# Minibinder variants against the UspA strand edge

This site on the universal stress protein UspA asks a binder to combine different kinds of chemistry. A β-strand edge offers backbone hydrogen bonds and lies among nonpolar side chains, while its surroundings carry both basic residues and an acidic C-terminal helix. A binder has to cover the nonpolar surface without stripping water from charges it cannot compensate.

Target sequence: MSVRKFLVIADDSAEFQAALRYACRRARSTGGHVALLRVIEPAVFEHWSGVREEMERQERAEAEALLQKLAEQVMQETGQPPEFLIKHAENTKSAIRSVVANDPNIKILVLAASAGGKGPGPLVSSIAKDGVNWGARKLPVTVVPGDLTDEEIADLA

Starting minibinder, 79 residues: NNVGLRLKAKGKSVLIILPYKKEGEEDPNGLNADELLALAQEALADLSDPVKKEQIQAFLDSARSGKSKEFSIELPPKQ

Co-folded model of the target and the binder:
Amino acid sequence: MSVRKFLVIADDSAEFQAALRYACRRARSTGGHVALLRVIEPAVFEHWSGVREEMERQERAEAEALLQKLAEQVMQETGQPPEFLIKHAENTKSAIRSVVANDPNIKILVLAASAGGKGPGPLVSSIAKDGVNWGARKLPVTVVPGDLTDEEIADLA
Amino acid sequence: NNVGLRLKAKGKSVLIILPYKKEGEEDPNGLNADELLALAQEALADLSDPVKKEQIQAFLDSARSGKSKEFSIELPPKQ
């Protein structure tokens, strides 16, 4: 039986939690798994080798700590551990493109939309306009309002 | 080049964005109708419900017609 993975872009925002909880409920109901992608972008001080090395070490440690905390939540909500994906990439879209191209079991991308007044945020808007996997594998994107309550997420998942 | 499938419950919703190309259009990122159906079914992951299958077909018909970029489905109450 093929493994179905719900890809979620990990951060520590309240908006992300709506996407994660939605993905967890979908994964639980379908027997699927959650994949957590943490993107590390190039640092401003990339040319200062000593500073860059220390910043990379701190960013990696922070990424691992964040993912480990989220793994506890995913285990509680789905009964299964998530997959961890840490990608160094110029931007989030290129990280998503790479991960999706390399893993055919990733079936759905789940994103949180900002509840602010000017729309869902740059990433969601860019994906809605241009799509993910331009010239590559096609992927549905579920956009979850970042201000949904747990009860509302349960009704929609 | 995208269509939306909006799932609604109790005045709130999520939006599923799907790439779609109309028949006869050239778009390497667009799905044909069969691919769109398959991806919509995967996104819902629960198509044993005949009402949901009928609603999915209505979504496909709406997308093919081109009259709307977004189709809405009201989800039944959860128990």
């Amino acid at each position: 039986m093929s493994v179905r993975k719900f890809l979620v872009i990990a951060d520590d925002s309240a908006e992300f939690q709506a996407a994660l909880r939605y993905a967890c409920r979908r994964a639980r109901s379908t027997g699927g798994h959650v994949a957590l992608l943490r993107v590390i972008e190039p640092a401003v001080f990339e040319h200062w080798s000593g500073v860059r090395e220390e910043m990379e070490r701190q960013e990696r440690a922070e990424a691992e700590a964040l993912l480990q905390k989220l793994a506890e939540q995913v285990m509680q909500e789905t009964g299964q551990p998530p997959e961890f994906l840490i990608k160094h990439a110029e931007n989030t879209k290129s990280a998503i493109r790479s991960v999706v191209a390399n893993d055919p079991n990733i079936k759905i991308l789940v994103l949180a939309a900002s509840a602010g007044g000017k729309g869902p945020g740059p990433l969601v808007s860019s994906i809605a306009k241009d799509g993910v996997n331009w010239g590559a594998r096609k992927l549905p994107v579920t956009v979850v309002p970042g201000d949904l309550t747990d009860e509302e997420i349960a009704d929609l998942a | 080049n995208n269509v939306g499938l909006r799932l609604k419950a109790k005045g709130k919703s999520v939006l599923i964005i799907l790439p779609y190309k109309k028949e006869g259009e050239e778009d390497p990122n667009g799905l044909n109708a069969d691919e769109l159906l398959a991806l919509a079914q995967e996104a819902l992951a629960d198509l044993s419900d005949p009402v949901k299958k009928e609603q999915i077909q209505a979504f496909l018909d709406s997308a093919r017609s081109g009259k709307s970029k977004e189709f809405s489905i009201e989800l039944p109450p959860k128990q």

In the starting design, binder L15 and I17 on strand 2 pair with the backbone of target V143 and V141. Binder K10 and K12 form salt bridges with target D155 and E152, and binder helix 1 lies against target R4, K138 and P140.

All structures and outcomes here are computed predictions, untested by experiment. Each candidate is made from the reference, the best design so far, and is compared with it. Mutations carry forward only when a candidate becomes the new reference.

## Helix 1 and the flanking loops

In silico, L44E should lower affinity for the target. Binder L44, in helix 1, only grazes target R26, and the glutamate finds no lasting partner. A salt bridge appears between binder E42 and target K107, so the contacts do not explain the loss. The leucine may instead help support the binder's own fold.

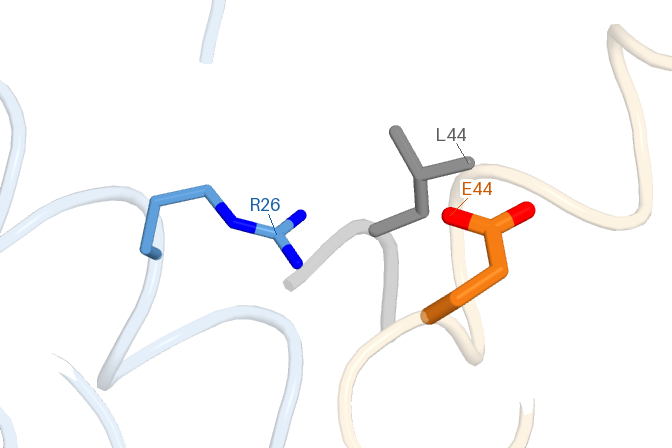
L44E near target R26, with the old side chain in gray, the new one in orange and target residues in blue. In every panel, a dashed line is a polar contact in that particular model; the text counts only contacts that most of the models share.

The P50R variant is predicted to bind the target more tightly than the reference, and it becomes the new reference. The loop proline has no steady target contact, whereas the arginine hydrogen-bonds to the backbone of target D155. A long, positive donor plausibly suits this acidic helix end. Binder K78 also trades its packing on target D155 for a bond to the backbone of target A154, and binder L39 meets target L139.

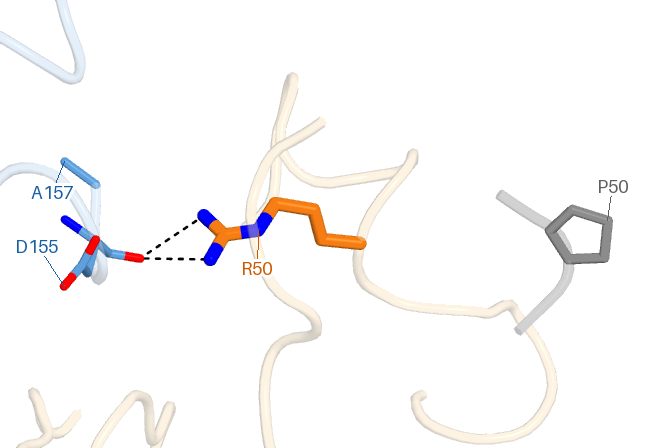
P50R with target D155 and A157, the old binder superimposed on the new pose.

As far as predicted binding goes, E42G+K78R is neutral. In helix 1, binder E42 gives up a salt bridge with target R4 and packing on target K107, although the glycine backbone bonds to that arginine. Binder R78 keeps the lysine's bond to the backbone of target A154 and also reaches that of A157. Loss and gain may cancel, but neither mutation is tested alone.

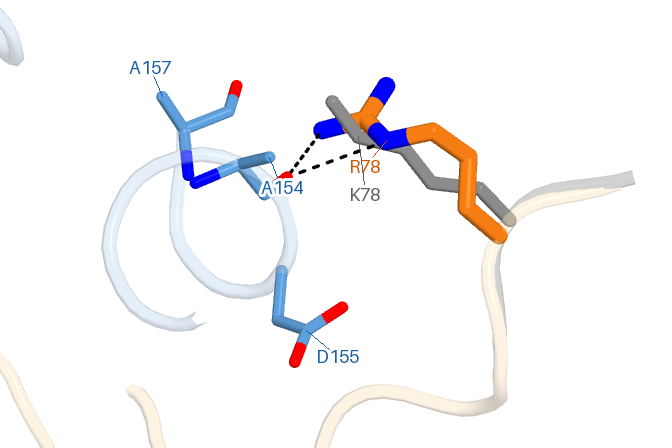
K78R beside target A154, D155 and A157.

Should N29E be made, recognition of the target is expected to continue unaltered. Both side chains at this loop position rest against target N133. The glutamate adds a hydrogen bond to it and, through its backbone, another to target K138. Such bonds may do little more than replace bonds to water.

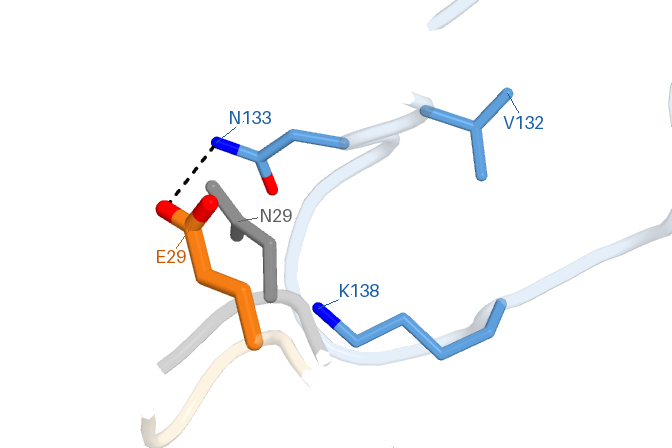
N29E with target V132, N133 and K138.

## The strands and nearby loops

In silico, V14I should not alter affinity for the target. Binder V14 projects from strand 2 toward target Y22, T142, V144 and L156. Isoleucine keeps these contacts except for T142, suggesting that this mostly nonpolar patch tolerates a slightly larger branched side chain without rewarding it.

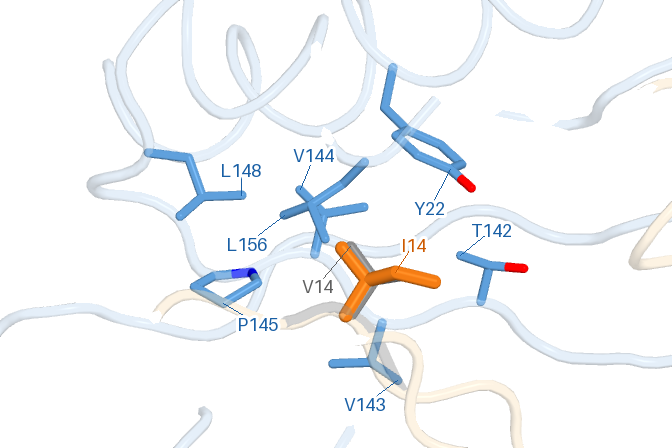
V14I among target Y22, T142, V144 and L156.

The A45I variant is predicted to bind about as well as the reference. Binder A45, in the loop after helix 1, makes a backbone hydrogen bond to target R26. Isoleucine loses that bond and only brushes target R4, R26 and T30, probably burying little of its added surface.

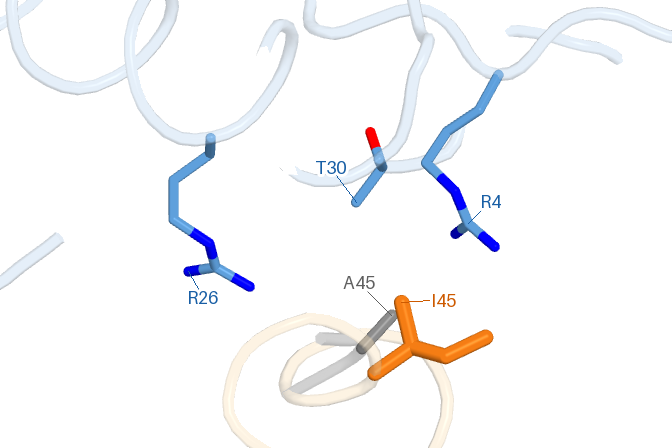
A45I near target R4, R26 and T30.

For modelled binding, K8V is neutral. Lysine and valine at this strand 1 position both make only glancing contact with target L156, so the interface appears to make little use of either.

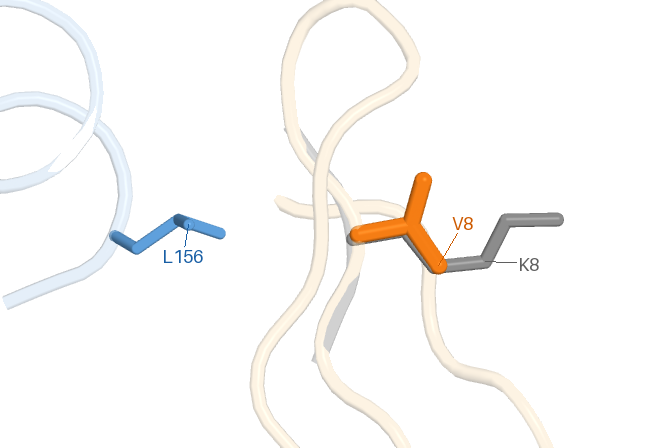
K8V beside target L156.

Should V14W be made, recognition of the target is predicted to deteriorate sharply. The tryptophan still lies against target Y22, V144 and L156, and even hydrogen-bonds to the tyrosine, but it loses target T142. Binder A9 loses target D155 and L156, binder I17 shifts its packing from target V143 to V132, and binder K12 gains a salt bridge with target D147. Since isoleucine is tolerated, the likely cause is bulk: the indole seems to unseat the neighbouring strand contacts, at a cost the new polar bonds cannot repay.

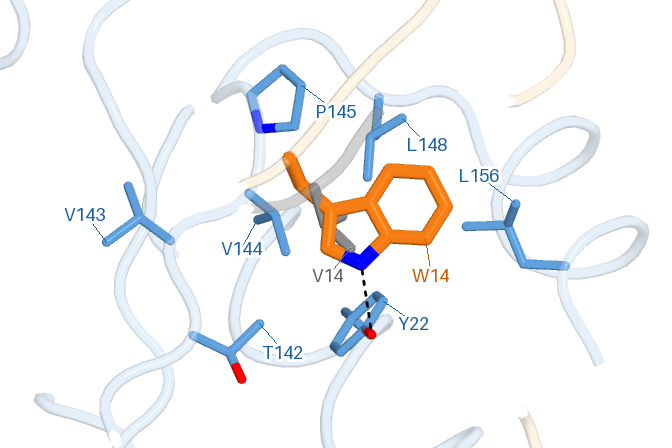
V14W among target Y22, T142, V144 and L156.

In silico, L31V should raise affinity for the target, and it joins P50R in the reference. Both side chains at this loop position lean on target K138. Elsewhere, binder E42 gains contact with target I108 and binder L39 loses target L139. These changes offer no clear explanation, though the shorter side chain may let the loop settle more comfortably.

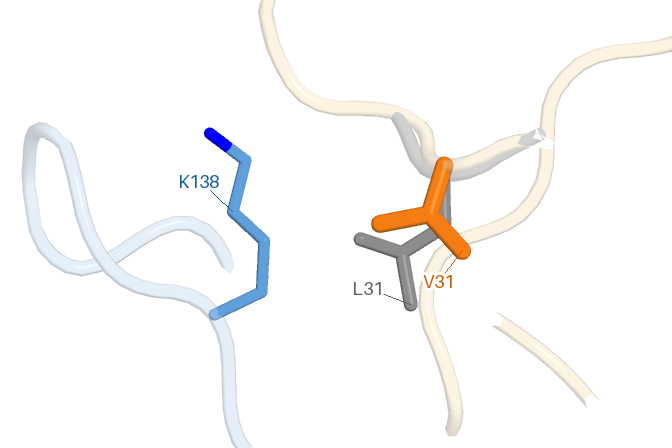
L31V beside target K138.

The A9K variant is expected to bind as well as the reference. Lysine, like alanine at this strand 1 position, rests on target D155 and L156, but it forms no salt bridge with the aspartate. Binder K10 stops packing on target D155, and binder N2 loses target G131. Merely placing another positive charge near this acid seems insufficient.

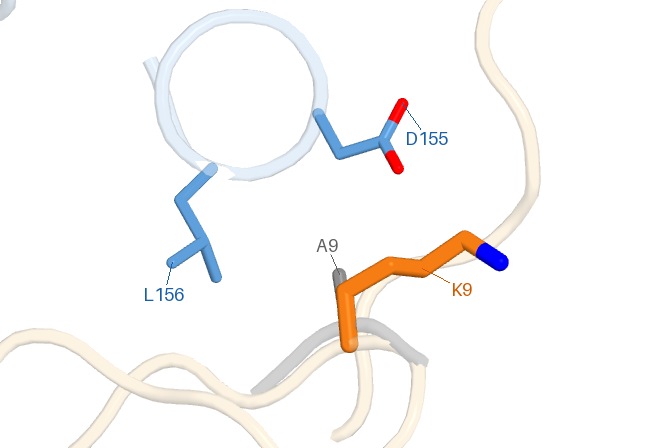
A9K with target D155 and L156.

## The basic patch and the adjoining strand edge

As far as computed binding goes, D46T is neutral. Binder D46, in the loop after helix 1, lies against target S29 and T30 and hydrogen-bonds to the backbone of T30. Threonine keeps the packing and bonds to target S29 instead, apparently an even exchange between small polar groups.

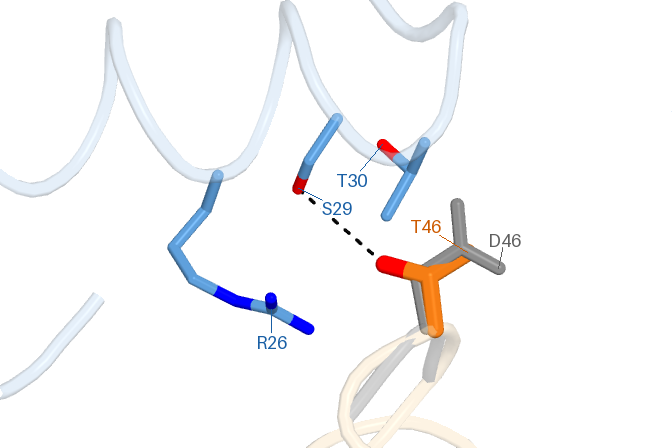
D46T with target R26, S29 and T30.

With I16V, recognition of the target is predicted to stay much the same. Either side chain on strand 2 only skims target P140, V141 and T142, which may be why trimming it costs nothing evident. Binder N29 gains a bond to the backbone of target D130, while binder N2 loses target G131.

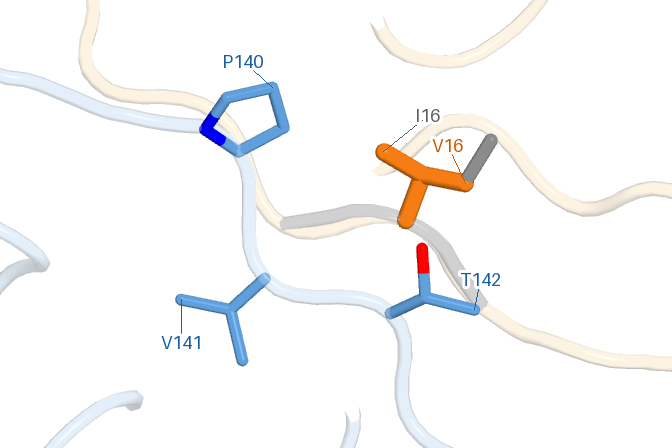
I16V near target P140, V141 and T142.

In silico, A43I+A45L should leave affinity about unchanged. Binder I43, in helix 1, keeps the alanine's backbone bond to target R26 and its packing on target P140, and adds target I108. Binder L45 swaps a backbone bond to target R26 for packing on target R4, while binder D46 gains packing and a salt bridge with target R26. These gains may be offset, because binder P19 and L39 lose target K138 and binder E42 loses target I108.

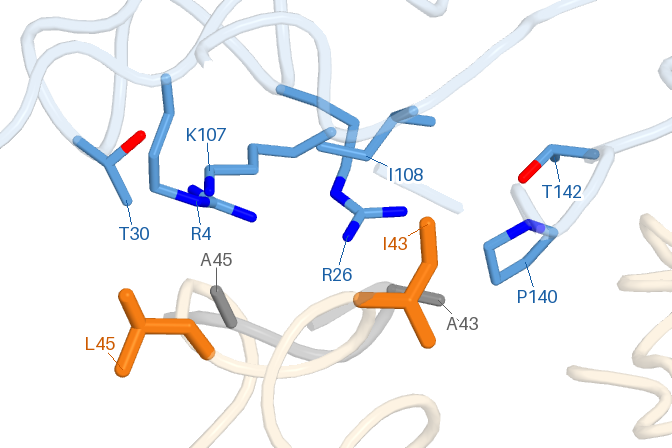
A43I+A45L with target R4, R26, I108 and P140.

The V14I variant, now on the reference containing V31, is again predicted to bind as well as its parent. As before, isoleucine keeps target Y22, V144 and L156 and loses T142. The patch seems to accept either branched residue in both backgrounds.

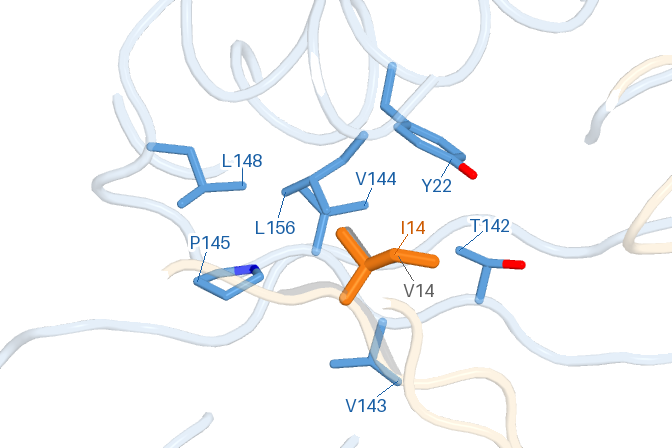
V14I with target Y22, T142, V144 and L156.

As far as predicted binding goes, L18F+K53P is beneficial, and both mutations enter the reference. On strand 2, phenylalanine takes over the leucine's contact with target P140, and aromatic rings often stack well on proline. Binder position 53, in helix 2, has no steady target contact as either residue, though proline could restrict the nearby backbone.

Binder D46 also gains a salt bridge with target R4 and packs against target R4 and R26. Meanwhile binder V14 loses target L156, binder I17 loses its packing on target V143, and binder N29 loses a hydrogen bond to target N133. The benefit could come from either mutation or from both, as no candidate separates them.

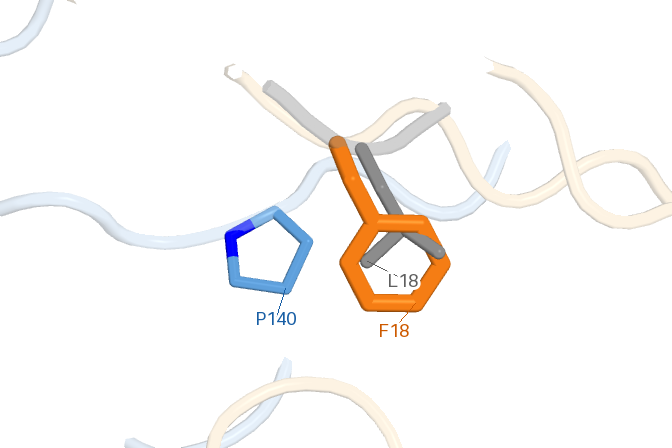
L18F beside target P140.

Should D46W be made, recognition of the target is expected to deteriorate. In this reference, binder D46 forms salt bridges with target R4 and R26 and also touches target T30. Tryptophan spreads over target Y22, R26, T30 and A157 but cannot pair with the charges. Binder V14 regains target L156, binder L75 loses it, and binder E42 loses target K107. The missing salt bridges are a plausible cause, since the neutral threonine replaced an aspartate that had none. The ring's bulk may also contribute.

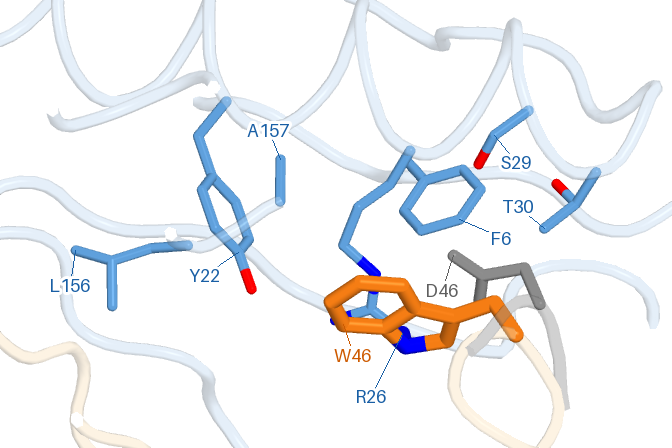
D46W among target Y22, R26, T30 and A157.

In silico, A45I should not alter affinity on this reference either. The loop alanine now only grazes target R4. Isoleucine packs against that arginine while binder D46 ceases to, so one contact may simply replace another.

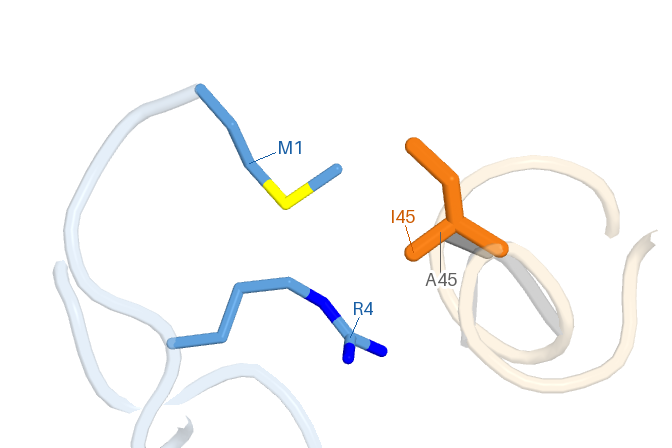
A45I near target M1 and R4.

## The whole interface

The best design overall is L18F+L31V+P50R+K53P. It is predicted to bind far better than the starting design, and its interface is modelled with confidence.

Final sequence: NNVGLRLKAKGKSVLIIFPYKKEGEEDPNGVNADELLALAQEALADLSDRVKPEQIQAFLDSARSGKSKEFSIELPPKQ

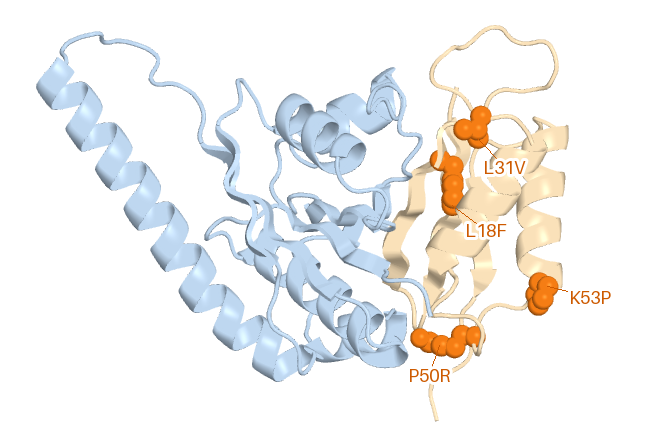
The final complex, with the target in pale blue, the binder in pale orange and side chains that differ from the start as orange spheres.

The predictions favor a binder that pairs its strand, through L15 and I17, with target V143 and V141. Beside that pairing, binder position 14 needs a compact nonpolar side chain, valine or isoleucine, against target Y22 and V144. Valine is preferred to leucine at binder position 31, against target K138. Binder F18 on target P140 is favored too, although only tested together with P53.

Around the strand, the favored design matches the target's charges. Binder K10 and K12 pair with target D155 and E152, and binder R50 bonds to the backbone of the same acidic helix. Binder E42 and D46 face the basic patch formed by target R4 and R26, with a small acidic or polar residue preferred at position 46.

The predictions argue against tryptophan at binder position 14 above all, and also against tryptophan at 46 and glutamate in place of L44. Larger nonpolar residues at binder positions 43 and 45, or extra hydrogen bonds from position 29, bring no predicted gain in the combinations tried.